# Fitting a helical minibinder to a DUF3783 protein

A lysine sits on a strand of the DUF3783 domain-containing protein from Neglectibacter timonensis, carrying a positive charge among nonpolar neighbours. This was the site addressed by a 77-residue minibinder.

Target sequence: MSVPTILLYEIDPQKESRLKLLCLALKIKVRQVKKEEYQETLAALCGMEPLLGGLYSGSELGEEMLVMANFPTRLLEAFLQKYRRKKLAPIALKAVLTETNLRWDSLQLHEELKREHEEMHGVEKG

Starting binder: SAEEEAIKREFKKAVKEAEKILKKMKKYAKKSPKARRRYERNKRLFKKRKKNPARGVHALGNLLIGMLEELLEEEEQ

Every structure and outcome here was computed; no affinity was measured. Each design mutated the parent, the best binder so far, and mutations were kept only when predicted binding improved.

## Helix 3 and the patch around target Lys94

The first design was G66V+L72I. Binder Gly66 grazed target Met120, and binder Leu72 lay against target Leu80 and Gln81. So here's the deal with this variant: it was predicted to bind better, and became the parent. Val66 packed against Met120 while Ile72 kept leucine's partners. The added nonpolar contact may have helped, though neither mutation was tested alone.

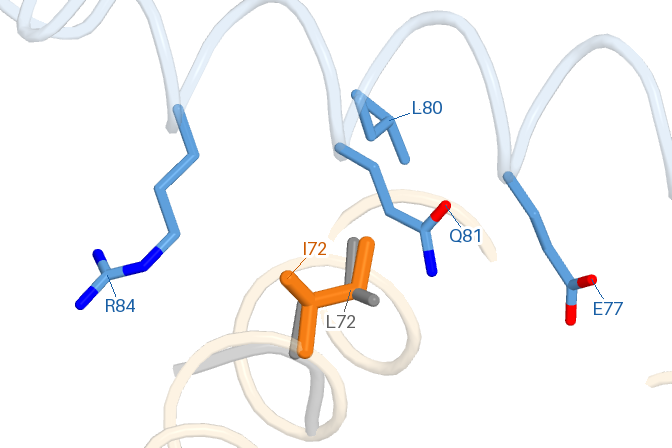
L72I, with the old side chain gray, the new one orange, and target Glu77, Leu80, Gln81 and Arg84 blue. Only one of the repeated predictions is pictured each time, with dashes for its possible hydrogen bonds; only those that persist from model to model count as bonds in the text.

G61A+E69K changed a glycine near target Val96 and a glutamate that touched target Leu80 and salt-bridged Lys94. Predicted binding was essentially unchanged. The bridge disappeared, perhaps offset by a new one between binder Glu76 and target Arg85.

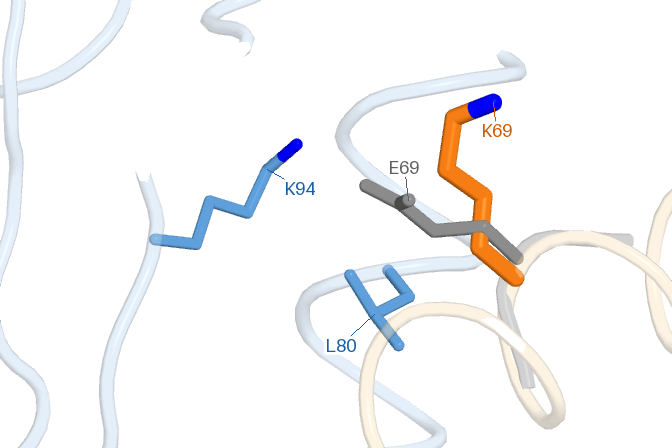
E69K beside target Leu80 and Lys94.

R49Q+E73D replaced an arginine paired with target Glu119 and a glutamate resting on target Arg84. This seemed to leave predicted affinity intact. Gln49 lost contact while Asp73 bridged to Arg84, plausibly an even trade.

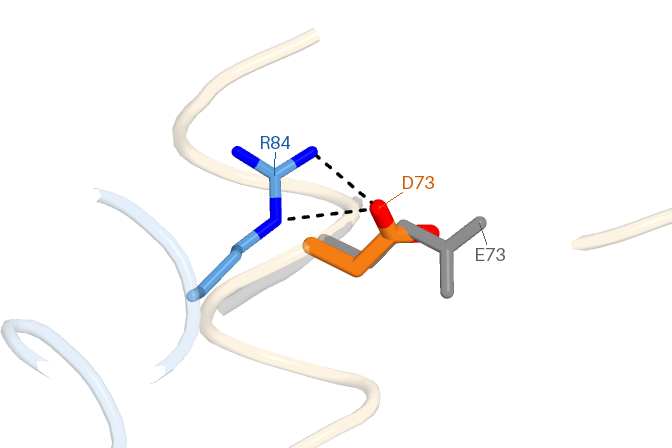
E73D beside target Arg84.

In E10H+I65Y, the original glutamate touched target Thr98 and Glu99, and the isoleucine nestled among target Met68, Leu76, Leu80, Lys94, Ala95 and Val96. The pair rendered the modelled binder far less sticky. His10 lost Thr98; Tyr65 hydrogen-bonded to Lys94 but lost Leu76, Ala95 and Val96, suggesting that its ring fitted poorly.

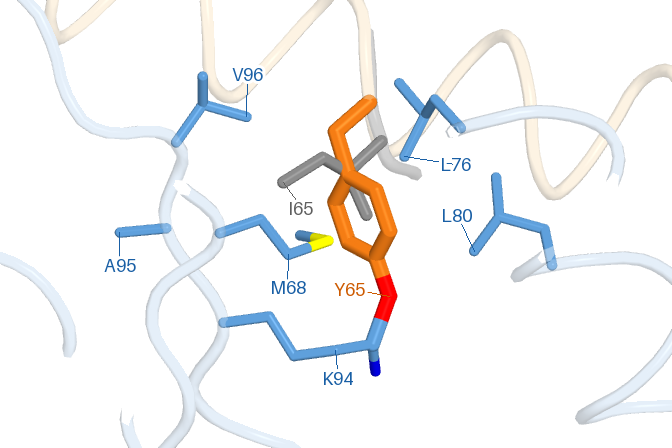
I65Y among target Met68, Leu76, Leu80, Lys94, Ala95 and Val96.

L68R+I72L altered two binder residues on target Leu80, the first also touching Leu76 and Glu77, the second Gln81. This variant was predicted to bind about the same. Arg68 gave up target Leu76 but salt-bridged Glu77, which may have compensated, and Leu72 kept the same partners.

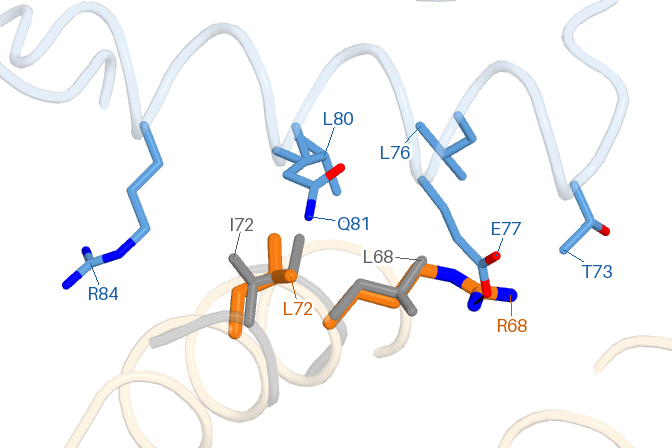
L68R+I72L near target Leu76, Glu77, Leu80 and Gln81.

R55D+L68G removed an arginine paired with target Glu112 and the leucine on target Leu76, Glu77 and Leu80. The variant showed about the same computed binding. Asp55 made no lasting contact and Gly68 only brushed Leu80, so neither original side chain appeared essential.

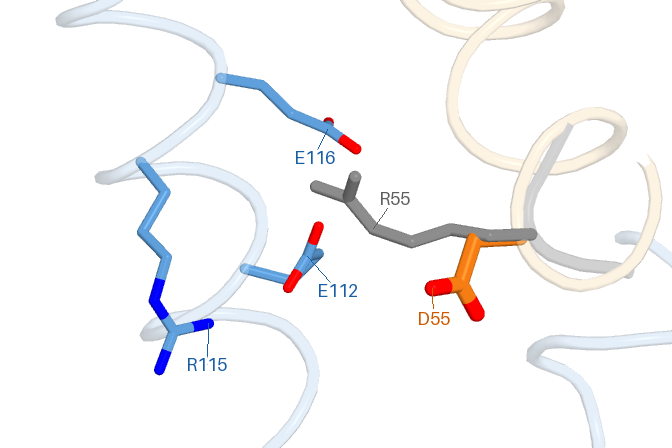
R55D near target Glu112, Arg115 and Glu116.

## Helices 2 and 3 across the site

K48Y+I65W+L68M changed a lysine paired with target Glu119, along with the isoleucine and leucine sharing target Leu76 and Leu80. Predicted affinity fell sharply. Tyr48 lost the salt bridge and binder Met68 lost target Leu76. Trp65 kept all of isoleucine's partners and added target Leu66, so lost contacts hardly explain the size of the drop; crowding might.

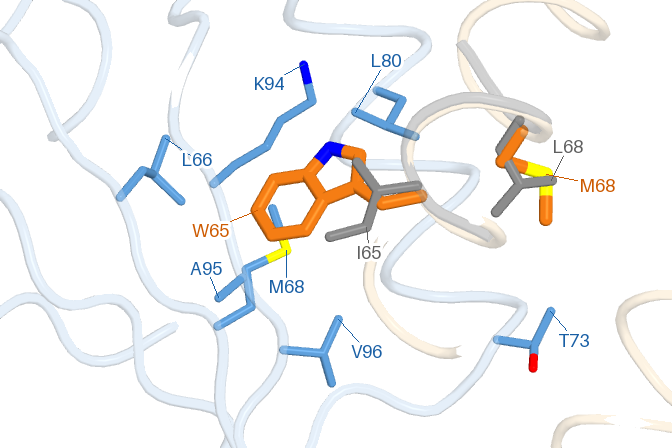
I65W+L68M with target Leu66, Met68, Leu80, Lys94 and Val96.

R44I+R55E+I65Y replaced an arginine without a steady partner, another paired with target Glu112, and the isoleucine in the target's Lys94 patch. The modelled binder became much less sticky. Ile44 reached target Val123, Glu55 lost contact, and Tyr65 retained only target Met68 and Lys94. Bulk at binder position 65 was again the likely problem.

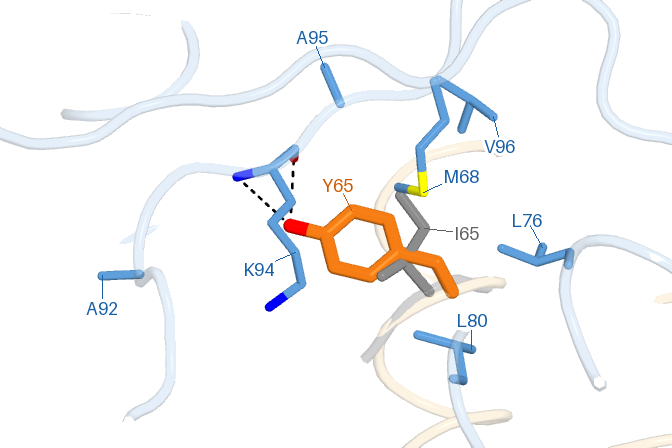
I65Y near target Met68, Leu80, Ala92, Lys94 and Val96.

R41L+G61I changed an arginine on target Met120 and the glycine skimming target Val96. The prediction here was weaker binding. Leu41 shifted to target Val123, and Ile61 packed against Val96. Binder Ile65 lost target Met68 and Leu76, perhaps nudged by the larger residue one turn away.

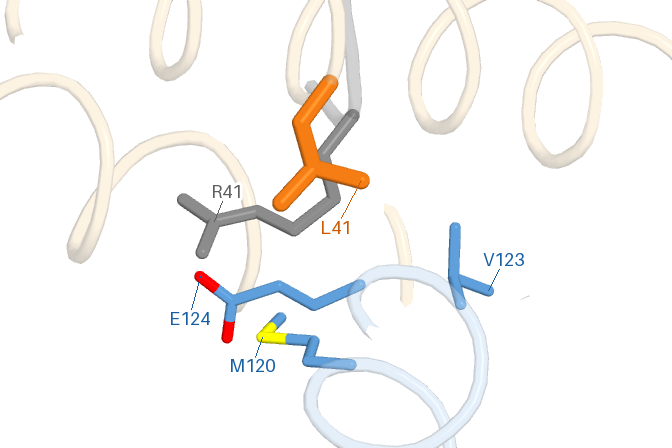
R41L near target Met120, Val123 and Glu124.

K48L+E76H replaced the salt-bridge partners of target Glu119 and Arg84. The variant showed little change in predicted binding. Both bridges vanished, though His76 still leaned on Arg84. Such outlying charge pairs may contribute little because water competes for them.

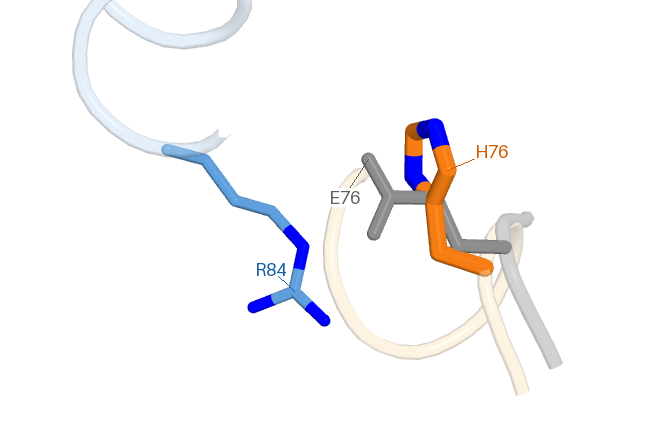
E76H beside target Arg84.

## The target's Thr98 loop and Met120 helix

E10V+R41P+V57A changed the glutamate hydrogen-bonded to the backbone of target Glu99, the arginine on target Met120, and a valine on target Thr98. Together they greatly diminished predicted affinity. None of the replacements made more than a glancing contact, and binder Glu17 now met the loop. The binder had apparently shifted, perhaps through lost loop contacts or proline disturbing helix 2.

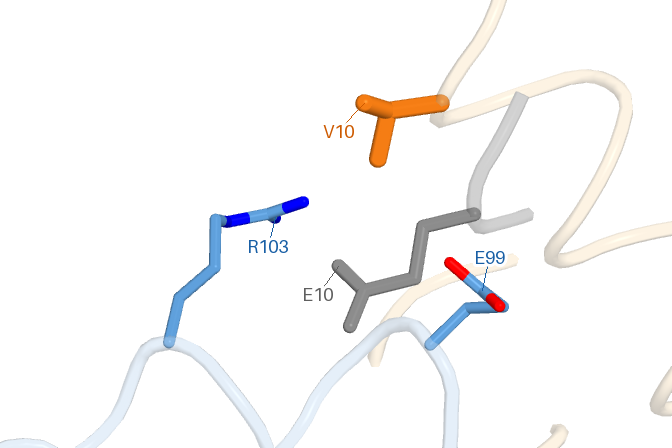
E10V near target Glu99 and Arg103, with the old binder laid onto the new pose.

Next came H58L+G61T+N62S. Binder His58 touched target Thr100 and Trp104 and hydrogen-bonded to Asn101 and Glu116; binder Asn62 also bonded to Glu116, and Gly61 grazed target Val96. The modelled binder was no more or less sticky. Leu58 settled against target Trp104, Glu112, Leu113 and Glu116, and Thr61 against Val96, so packing may have replaced the lost hydrogen bonds.

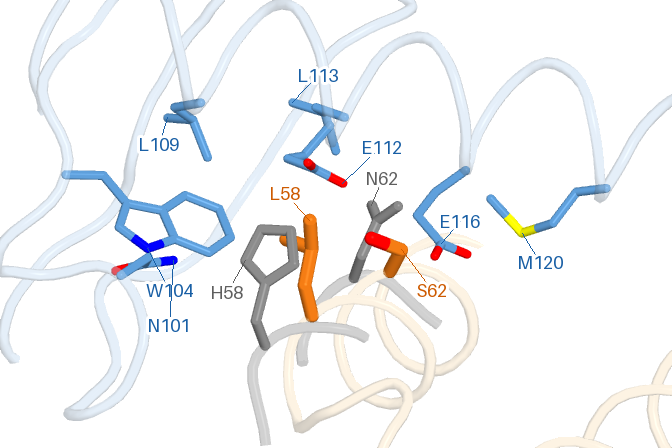
H58L+N62S near target Asn101, Trp104, Leu113 and Glu116.

H58L+A59F+V66F changed that histidine again, plus an alanine brushing target Glu116 and the valine on target Met120. This one was predicted to bind worse. The phenylalanines packed against those same partners, but Leu58 held only target Trp104, and binder Arg41 and Leu45 lost Met120. The rings may have displaced helix 2.

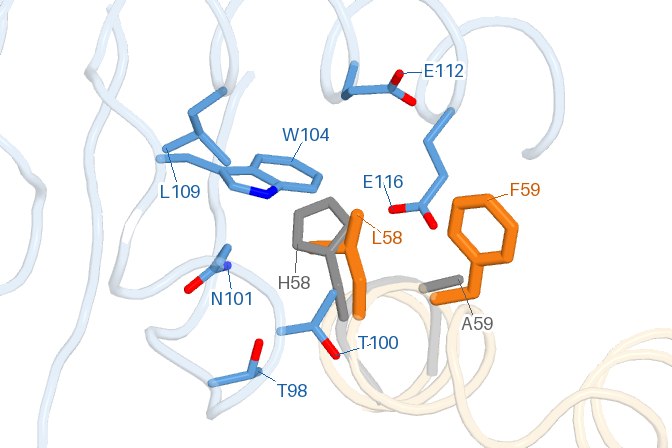
H58L+A59F near target Thr100, Asn101, Trp104 and Glu116.

R44N+L45I replaced the unengaged arginine and a leucine on target Glu119 and Met120. Computed binding was about unchanged. Asn44 also found no partner, while Ile45 kept Met120, as might be expected of a conservative swap.

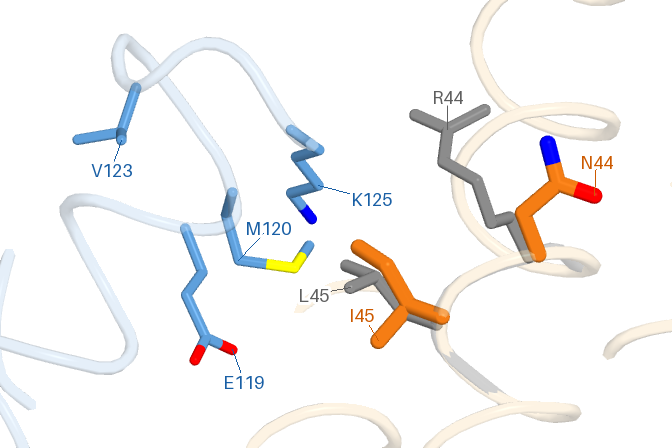
R44N+L45I near target Glu119, Met120, Val123 and Lys125.

## From the target's Glu99 loop to its Leu80 helix

E10D+H58L+L68R revisited the binder residues on target Glu99, Trp104 and Leu80, respectively. Predicted affinity seemed intact. Asp10 added hydrogen bonds to target Thr100 but sat near Glu99's like charge, Leu58 traded hydrogen bonds for packing, and Arg68 bridged to target Glu77. Gains and losses plausibly cancelled.

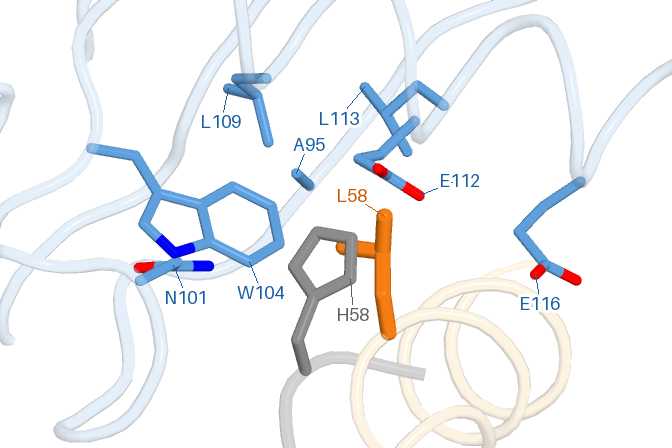
H58L near target Trp104, Glu112, Leu113 and Glu116.

R41E+L68Y+I72M changed the arginine on target Met120 and two aliphatic residues on target Leu80. This rendered the modelled binder less sticky. Glu41 only skimmed the target, Tyr68 kept leucine's partners, and Met72 added target Glu77. Placing a negative charge near target Glu119 may have hurt, but the contacts did not settle the cause.

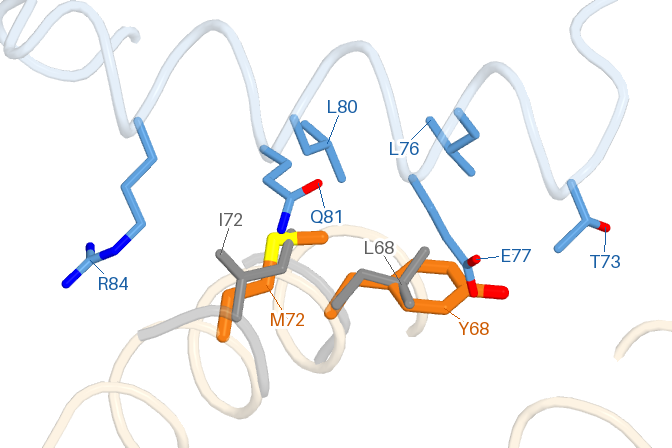
L68Y+I72M along target Leu76, Glu77, Leu80 and Gln81.

E10Q+R49H+L64K replaced the glutamate on target Thr98 and Glu99, an arginine paired with target Glu119, and a leucine grazing target Leu76. The variant was predicted to bind better, and became the new parent. Gln10 kept the loop contacts, His49 lost the bridge, and Lys64 hydrogen-bonded to target Thr73. That bond, or removing a negative charge beside Glu99, could explain the gain.

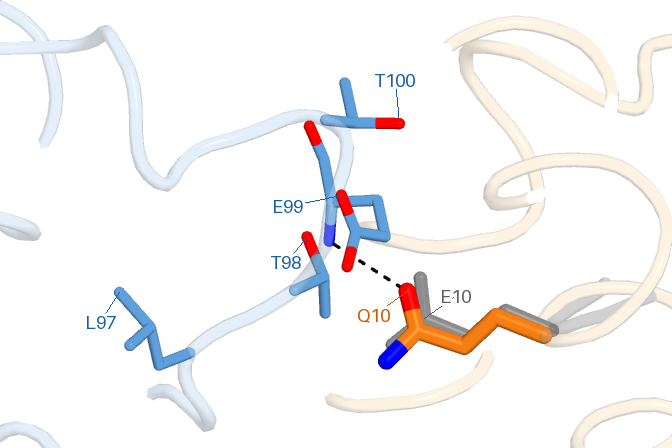
E10Q beside target Leu97, Thr98, Glu99 and Thr100.

E17D+I65K+E69Y changed a glutamate brushing target Thr73, the central isoleucine on the target's strands, and the glutamate paired with target Lys94. The variant showed far poorer predicted binding. Asp17 changed little, Tyr69 lost the bridge, and Lys65 bonded to Lys94's backbone but lost target Met68, Leu80 and Ala95. A positive charge probably suited this greasy, lysine-bearing patch badly.

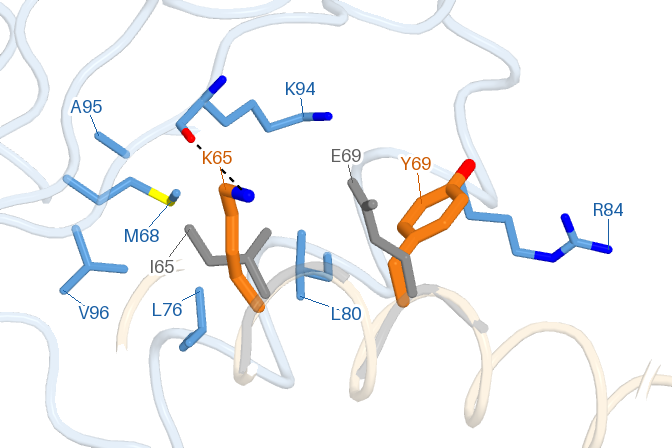
I65K+E69Y among target Met68, Leu80, Arg84, Lys94 and Val96.

L45F+L63M+E69P replaced two leucines, one resting on target Met120 and one grazing it, and the glutamate bridging to target Lys94. Predicted affinity diminished. Phe45 added target Glu119, Met63 made no steady contact, and Pro69 kept only target Leu80. Since an earlier design had tolerated losing that bridge, proline distorting helix 3 was a plausible cause.

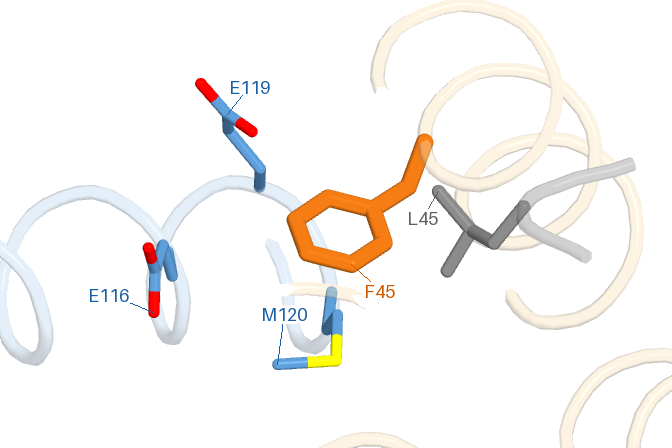
L45F near target Glu116, Glu119 and Met120.

## The whole interface

The best design carried E10Q+R49H+L64K+G66V+L72I. It was predicted to bind far better than the start, with a confidently modelled interface.

Final binder: SAEEEAIKRQFKKAVKEAEKILKKMKKYAKKSPKARRRYERNKRLFKKHKKNPARGVHALGNLKIVMLEELIEEEEQ

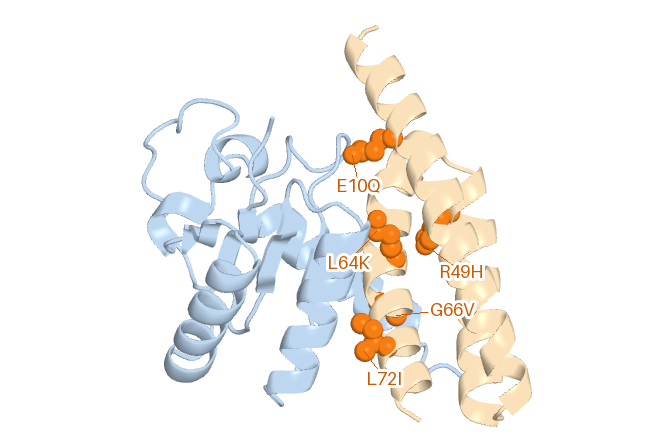
The final complex, with the target pale blue, the binder pale orange and side chains that differ from the start as orange spheres.

The predictions favored a compact, branched hydrophobic residue at binder position 65, where isoleucine met target Met68, Leu80, Lys94, Ala95 and Val96. Every design with tyrosine, tryptophan or lysine there fared far worse, although each carried other mutations too.

Around that centre, they favored binder Val66 on target Met120 together with Ile72 on target Leu80 and Gln81. They also favored a neutral hydrogen-bonding Gln10 at the target's Glu99 loop, alongside Lys64 reaching target Thr73. These gains came in groups, so individual credit remained uncertain.

Single salt bridges looked negotiable, and binder position 58 could accept leucine against target Trp104. The predictions argued against prolines in the contacting helices, and against combinations that added large side chains at binder positions 59, 61 or 66.